The starting design is an antibody Fv whose heavy chain (HC) does most of the gripping, with a little help from the light chain (LC). It sits across the N-terminus and neighbouring strands of a ZP domain-containing protein from an unclassified Anaerocolumna, possibly a single domain of that protein. All structures and binding effects described here are computed, not measured.

Target: MNTGIDVVAAFNPIGDIRPVYVRIEDENHVLKTCKIENVTNKKTEKYSGINAVLFSCSVQYDSQTKEIRLRFYCDSHKWVLVI

Starting design: VH: EVQLVESGGGLVQPGGSLRLSCAASGFDISRYSIHWVRQAPGKGLEWVAVVDIPEGDINYADSVKGRFTISADTSKNTAYLQMNSLRAEDTAVYYCSRINFVLGGSLAYWGQGTLVTVSS VL: DIQMTQSPSSLSASVGDRVTITCRASQDIGDYLAWYQQKPGKAPKLLIYSADKLKSGVPSRFSGSRSGTDFTLTISSLQPEDFATYYCQQYDSSRLPYTFGQGTKVEIK

Predicted complex (target, then binder):
């Protein structure tokens, strides 16, 4: 099941989006701002008939690198953390 | 502090209806999936339903499909389980639960449960 | 649906004993397995997630392991507060419903 998350994103001059920062909860629901260290894959998809972009990323979380996936819904501008 | 508090349990006759509530505090339910898990007296745990509020997906166990409806009201930070056509085998303590991503997406937060008894 | 076959259904043990509880998944679930502890009248408490990861605040005498579709919870030296019922659960959200083992009641000998 997926989690709605806050993301700071950037667009390049031709309109391509990339995530830059995400907020991830810890075990106690303290939200931590984490920098995206690398985007290793980017895939355009239709998820349930809705245009989306799936990003495979690494983030620095508590001095450890974690692999995460983010889905961006193009029309609504929503981000979810894909588990 | 994350809390989940179930309510709405009670005694009901077979064929009756109840609505359970799962009131959340300390977090915004619009960001998470909310699950219902039940436990019949002296028995094990059985997963019942999920509402994935961020993406709007809903799923049910086959044992309750067509009789139970899960929903959420994000303005009240509350999830609901509408239980119709109740049967004796629906007698259980009903828990609501929430995932945590850094715990692998496992069910990390649980309420204390509310008892539903279906009996003549 | 994925069946979780948990064994034993109950066991008796003394304080200080090493206790081992097993679950077998009927299909590959990867590492999407959790272990819960439940005491009478209480909600389940998460101990282990992702098959072998210990939740913060859970004593280090608890450990989990995986071999294929076989999963094990081990308590290295049983303490008085560990007398409870333990459940495994698969939680692969691509494979709903989530399913639990039938439970293992750990009792004082």
């Amino acid at each position: 099941m997926n989690t709605g998350i806050d993301v700071v994103a950037a667009f390049n001059p031709i309109g391509d989006i990339r995530p830059v920062y995400v907020r991830i909860e810890d075990e106690n629901h303290v939200l931590k701002t984490c920098k995206i260290e690398n985007v290793t894959n980017k895939k355009t998809e239709k998820y349930s008939g809705i245009n989306a972009v799936l990003f495979s990323c690494s983030v620095q979380y508590d001095s450890q690198t974690k692999e995460i996936r983010l889905r961006f819904y193009c029309d609504s501008h929503k981000w979810v953390l894909v588990i | 502090e994350v809390q989940l508090v179930e309510s709405g349990g009670g005694l009901v006759q077979p064929g009756g209806s109840l609505r359970l509530s799962c009131a959340a505090s300390g977090f915004d339910i619009s960001r998470y999936s909310i699950h219902w898990v039940r436990q019949a007296p002296g028995k094990g745990l059985e997963w019942v339903a999920v509402v994935d509020i961020p993406e709007g997906d809903i799923n049910y166990a086959d044992s309750v499909k067509g009789r139970f409806t899960i929903s959420a009201d994000t303005s009240k930070n509350t999830a609901y389980l509408q239980m119709n056509s109740l049967r004796a085998e629906d007698t259980a303590v009903y828990y609501c639960s929430r995932i945590n991503f850094v715990l692998g997406g496992s069910l990390a937060y649980w309420g204390q449960g509310t008892l539903v008894t279906v009996s003549s | 649906d994925i069946q979780m076959t948990q064994s034993p259904s109950s066991l008796s043990a003394s304080v200080g004993d090493r206790v081992t509880i097993t679950c077998r998944a009927s299909q590959d679930i990867g590492d999407y397995l959790a272990w819960y502890q439940q005491k009478p009248g209480k909600a389940p408490k998460l101990l282990i997630y992702s098959a072998d990861k210990l939740k913060s605040g859970v004593p280090s005498r608890f450990s989990g392991s995986r071999s294929g579709t076989d999963f094990t919870l081990t308590i290295s030296s049983l303490q008085p507060e560990d007398f409870a019922t333990y459940y495994c659960q698969q939680y692969d959200s691509s494979r709903l419903p989530y399913t639990f083992g039938q439970g293992t009641k750990v009792e004082i000998k």

Numbering is sequential along each chain, and residues not labelled HC or LC are the target's. HC CDR1 and CDR2 cover the N-terminal loop, Met1 to Asp6. HC CDR3 lies along the acidic Glu25–Asp26–Glu27 stretch and reaches a hydrophobic patch beside it. Each mutant is made from, and compared with, the best design so far, called the template.

HC p.Val50Leu and p.Val102His with LC p.Ser93Phe: predicted binding deteriorates sharply. In the template, HC Val50 and LC Ser93 touch Met1, while HC Val102 rests on the acidic stretch and Tyr61. The mutant finds no reliable placement, perhaps because larger side chains crowd these sites.

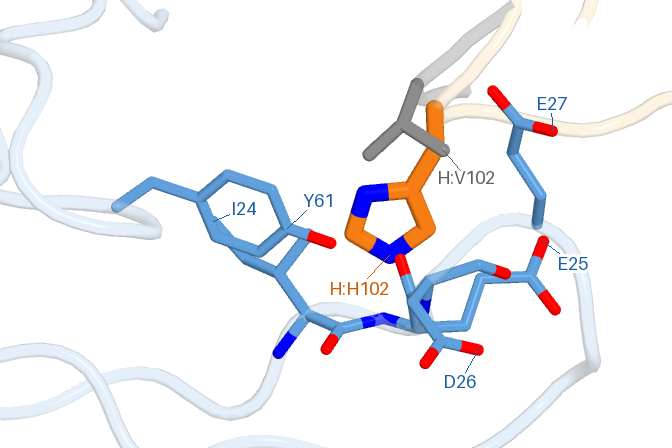
HC p.Val102His, overlaid on the template's pose near Glu25, Asp26 and Tyr61, with the old side chain gray, the new orange and the target blue. Here and below, any dashes link polar atoms that lie close in one sampled model; the text goes by what most predictions agree on, which may be fewer bonds.

The model says HC p.Tyr32Arg with p.Glu55Thr greatly weakens the interface. HC Tyr32 hydrogen-bonds to Glu25 and His29, and HC Glu55 bonds to Asn2 and Tyr73 and pairs with Arg71. Threonine lacks that reach and charge, and arginine lacks the ring. Either loss might explain why no convincing complex forms.

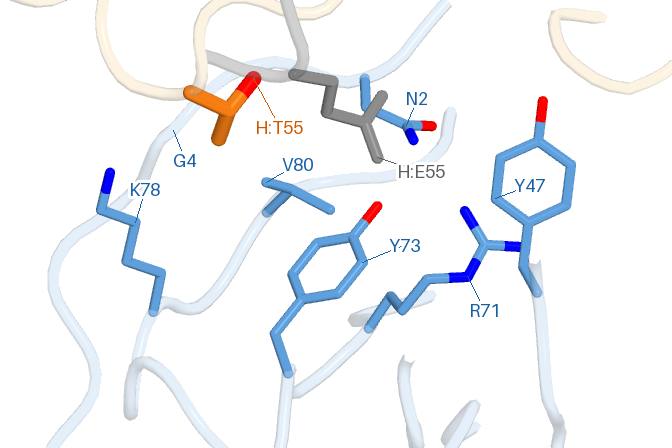
HC p.Glu55Thr beside Asn2, Arg71 and Tyr73.

The HC p.Gly26Arg, p.Asn59Leu mutant should bind about as well as the template, which is retained. The original residues only graze His29 and Met1, respectively, and neither replacement makes lasting contact. HC Tyr32 loses its bond to His29 at no evident cost.

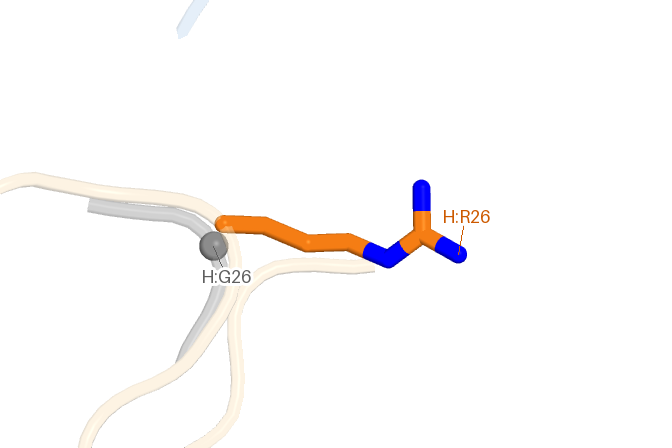
HC p.Gly26Arg, with no target residue near enough to draw.

HC p.Asn100Arg with LC p.Ser56Asp renders the modelled binder far less sticky, with no dependable pose. HC Asn100 had bonded to the Asp26 backbone, and the LC Ser56 backbone to Glu27. Arginine may fit poorly despite its complementary charge, or aspartate may repel Glu27.

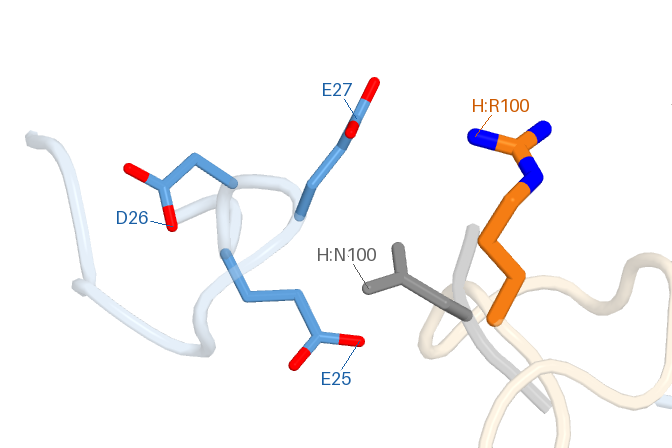
HC p.Asn100Arg, overlaid on the template's pose beside Glu25, Asp26 and Glu27.

HC p.Ser33Asp, p.Phe101Tyr and p.Gly105Gln: predicted binding falls steeply. HC Phe101 normally nestles among Ile24, Ile68, Leu81 and Ile83, HC Ser33 meets Met1, and HC Gly105 brushes Ile83. Each substitution brings a polar or charged group to a greasy surface, a plausible reason that no clear pose emerges.

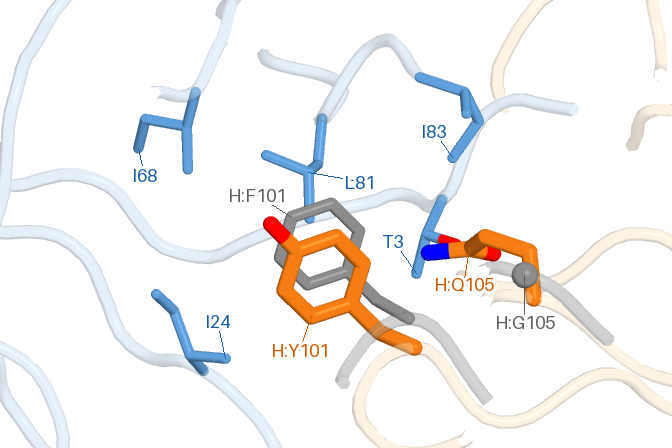
HC p.Phe101Tyr and p.Gly105Gln near Ile24, Ile68, Leu81 and Ile83.

The model says HC p.Asn100Leu with p.Tyr109Trp strengthens the interface, and this mutant becomes the template. Both CDR3 positions give up hydrogen bonds to the target backbone, but leucine lies along the whole acidic stretch and tryptophan against Glu25. Acidic residues have nonpolar stretches too, and covering them may pay. Elsewhere, the HC Gly26 backbone gains a bond to His29 and HC Asp52 one to the Asn2 backbone, while HC Tyr32 loses its bond to His29.

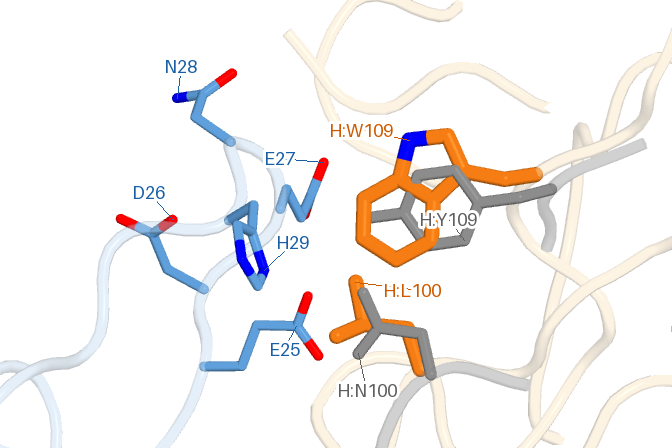
HC p.Asn100Leu and p.Tyr109Trp along Glu25 to His29.

The mutant combining HC p.Asp52Asn and LC p.Tyr32Asn should bind more avidly, and both substitutions are carried forward. HC Asn52 keeps the bond to the Asn2 backbone and also leans on Met1, which may prefer a neutral neighbour. LC position 32 has no persistent contact either way, though an indirect effect is possible. The gain comes despite lost bonds from HC Tyr32 to Glu25 and from LC Ser93 to Met1.

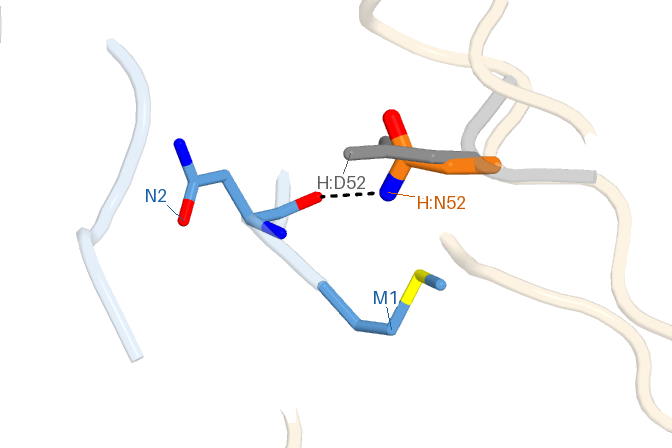
HC p.Asp52Asn beside Met1 and Asn2.

HC p.Gly26Lys with p.Val102Ile leaves the modelled binder about as sticky as the template, which stays. HC Lys26 bonds to His29 through its backbone, as glycine did, and isoleucine meets Asp26 and Tyr61, as valine did. The extra atoms find no new partners.

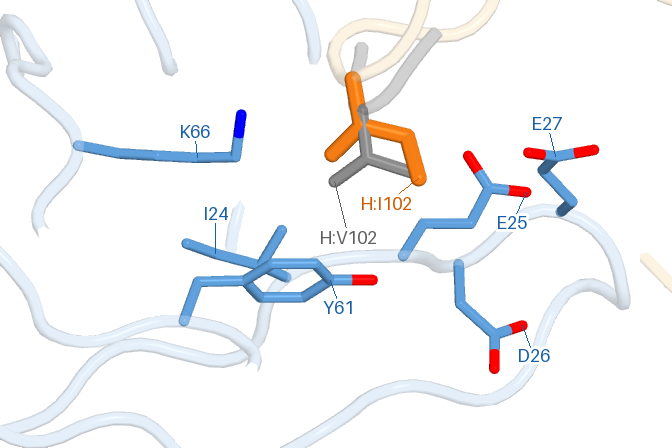
HC p.Val102Ile near Asp26 and Tyr61.

HC p.Gly26Lys with LC p.Ser56Asn: predicted binding deteriorates. LC Asn56 keeps the hydrogen bond to Glu27 and adds packing there, but HC Lys26 now loses hold of His29. Because the previous mutant tolerated this lysine, suspicion falls on the asparagine or on the combination.

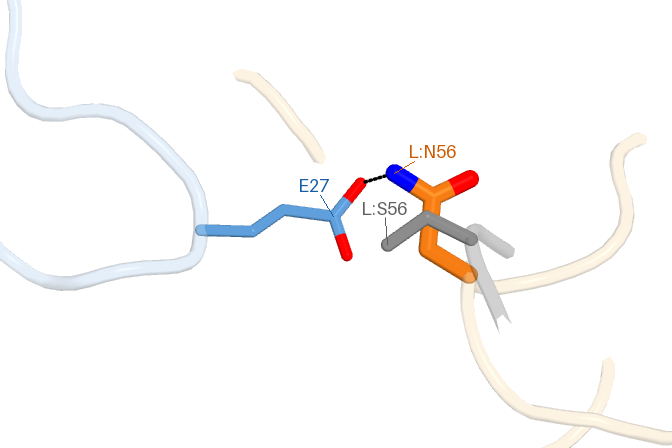
LC p.Ser56Asn beside Glu27.

The model says HC p.Asn52Asp with p.Val102Pro severely weakens the interface. The binder shifts, with HC position 102 leaving Asp26 and Tyr61 for Thr3, Ile24 and Glu25. HC Asp52 only skims Asn2, and HC Phe27 and HC Tyr32 part from His29. Earlier templates accommodated this aspartate, so a proline-induced distortion of CDR3 seems the larger problem.

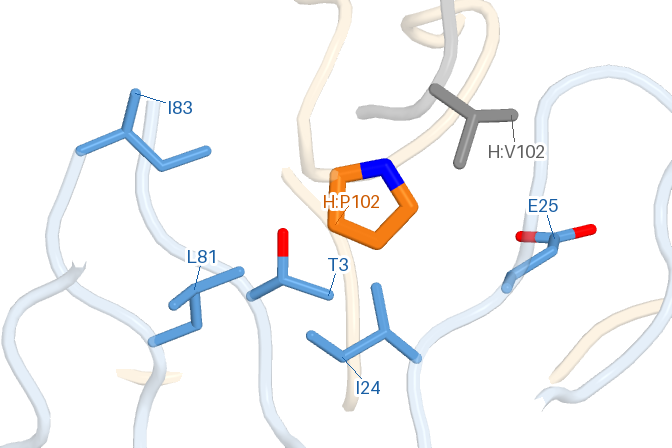
HC p.Val102Pro near Thr3, Ile24 and Glu25, with the template overlaid on the mutant's pose.

The HC p.Arg31His, p.Arg98Ala mutant should bind much less avidly. The template's arginines form salt bridges, HC Arg31 with Asp6 and HC Arg98 with Glu25. Alanine and a mostly neutral histidine are poor stand-ins, which probably explains the lack of a credible pose.

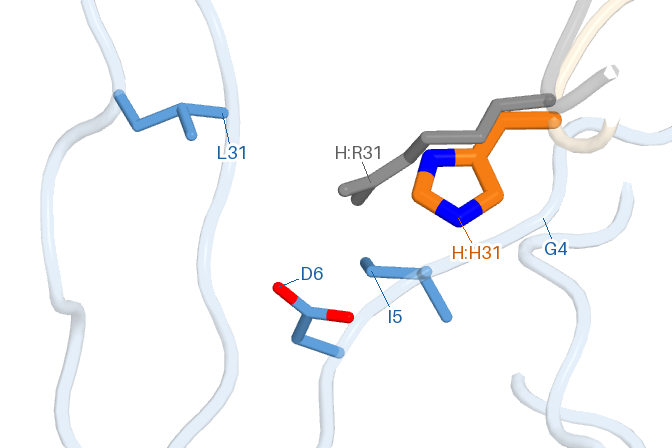
HC p.Arg31His near Gly4 and Asp6.

HC p.Gly26Lys, p.Val102Ile and p.Gly105Ala render the modelled binder stickier, and all three enter the template. The first two preserve existing contacts and were neutral as a pair, so alanine makes the difference in this background. The contacts do not show why: HC Ala105 only brushes Ile83, which HC Phe101 releases. Replacing a flexible glycine may steady CDR3.

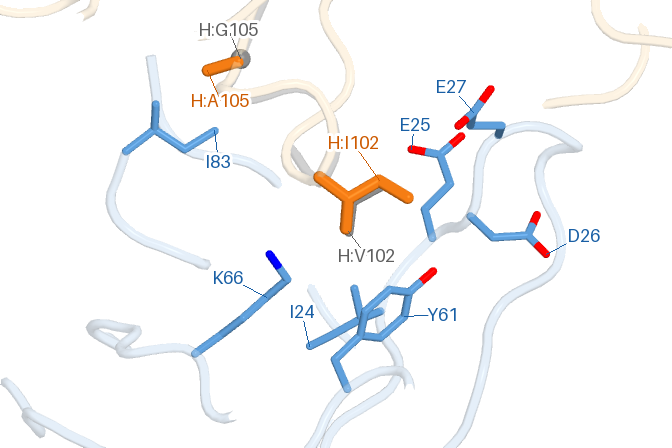
HC p.Val102Ile and p.Gly105Ala near Asp26, Tyr61 and Ile83.

HC p.Glu55Ser and p.Ile102Phe with LC p.Ser56His: predicted binding drops heavily, and the complex has no trustworthy arrangement. Serine is probably too short to inherit the bonds from HC Glu55 to Asn2 and Tyr73. The new rings may also fit badly where HC Ile102 met Asp26 and Tyr61 and LC Ser56 bonded to Glu27.

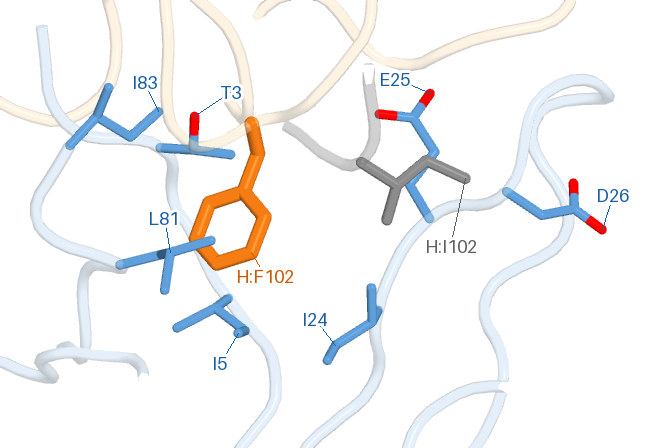
HC p.Ile102Phe, overlaid on the template's pose near Ile24, Glu25 and Asp26.

The model says HC p.Glu55Gln, p.Ile102Arg and p.Trp109Arg greatly weaken the interface, leaving its geometry unresolved. Glutamine keeps the length but not the charge of the residue facing Asn2 and Tyr73. The arginines replace nonpolar packing on Asp26, Tyr61 and Glu25. Blame cannot be divided, but added positive charge is evidently not enough here.

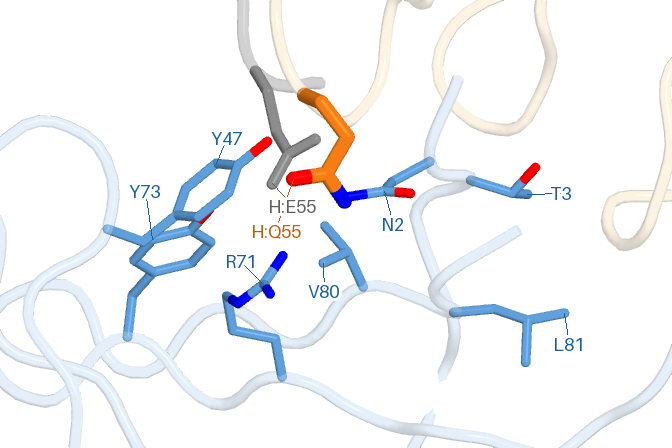
HC p.Glu55Gln, overlaid on the template's pose near Asn2, Arg71 and Tyr73.

The HC p.Arg31Lys, p.Arg98Thr mutant should bind far less avidly. HC Lys31 preserves both the backbone bond to Gly4 and the salt bridge to Asp6. HC Thr98, however, falls short of Glu25, while HC Leu100 slips off Glu25 and Asp26 and HC Lys26 lets go of His29. Losing the Glu25 salt bridge is the likelier cause.

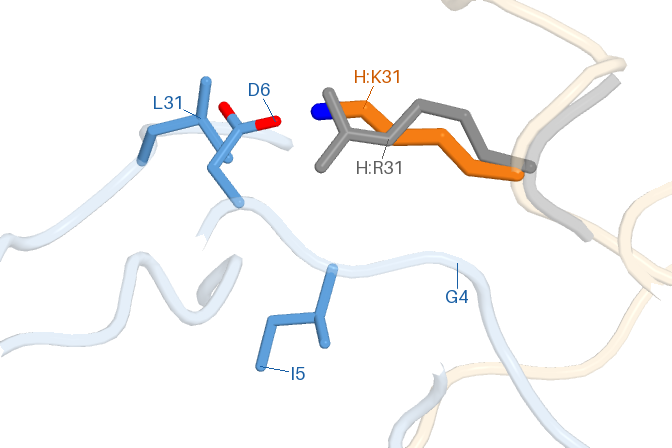
HC p.Arg31Lys near Gly4 and Asp6.

HC p.Arg31Lys, p.Leu100Lys and p.Phe101Leu render the modelled binder much less sticky, without a settled pose. HC Lys31 has already shown it can reach Asp6, which points toward CDR3. There, lysine replaces the leucine covering the acidic stretch, and a smaller leucine replaces the ring against Ile68 and Leu81.

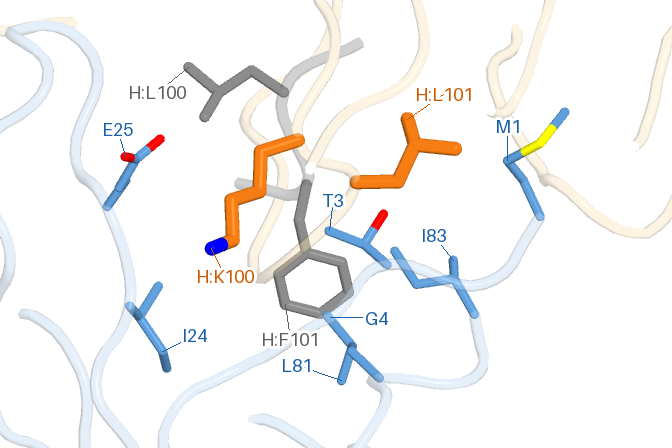
HC p.Phe101Leu and p.Leu100Lys near Ile24, Glu25 and Leu81.

The best design overall carries HC p.Gly26Lys, p.Asp52Asn, p.Asn100Leu, p.Val102Ile, p.Gly105Ala and p.Tyr109Trp, with LC p.Tyr32Asn. It is predicted to bind far better than the starting design, through a confidently modelled interface.

Final design: VH: EVQLVESGGGLVQPGGSLRLSCAASKFDISRYSIHWVRQAPGKGLEWVAVVNIPEGDINYADSVKGRFTISADTSKNTAYLQMNSLRAEDTAVYYCSRILFILGASLAWWGQGTLVTVSS VL: DIQMTQSPSSLSASVGDRVTITCRASQDIGDNLAWYQQKPGKAPKLLIYSADKLKSGVPSRFSGSRSGTDFTLTISSLQPEDFATYYCQQYDSSRLPYTFGQGTKVEIK

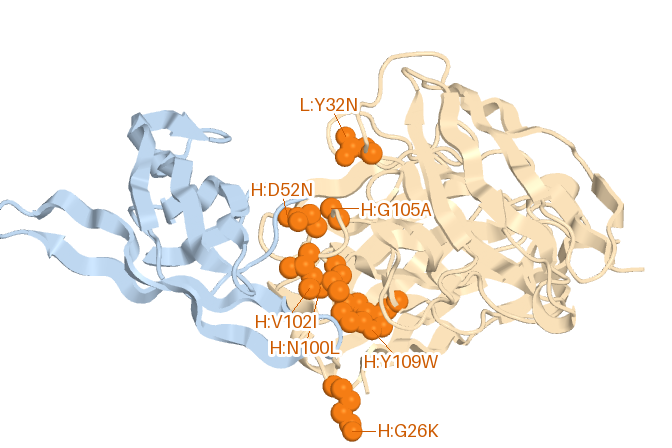
The final complex, target pale blue and binder pale orange, with side chains that differ from the start as orange spheres.

For this target, the predictions favor a few well-placed charges surrounded by nonpolar packing, although the substitutions came in groups and most individual roles are inferred. HC Arg98 should pair with Glu25, a basic residue at HC 31 with Asp6, and HC Glu55 with Asn2 and Tyr73. HC Phe101 suits Ile68 and Leu81, and HC Tyr32 spans Thr3, Glu25 and His29. Along the acidic stretch, the preferred residues are leucine at HC 100, isoleucine or valine at HC 102, tryptophan at HC 109 and serine at LC 56. Alanine suits HC 105, and a neutral asparagine at HC 52 suits Met1 and Asn2. The predictions disfavor bulk around Met1, polar groups on the hydrophobic patch, rings at HC 102, and basic residues at HC 100, 102 or 109, however inviting the nearby acids look.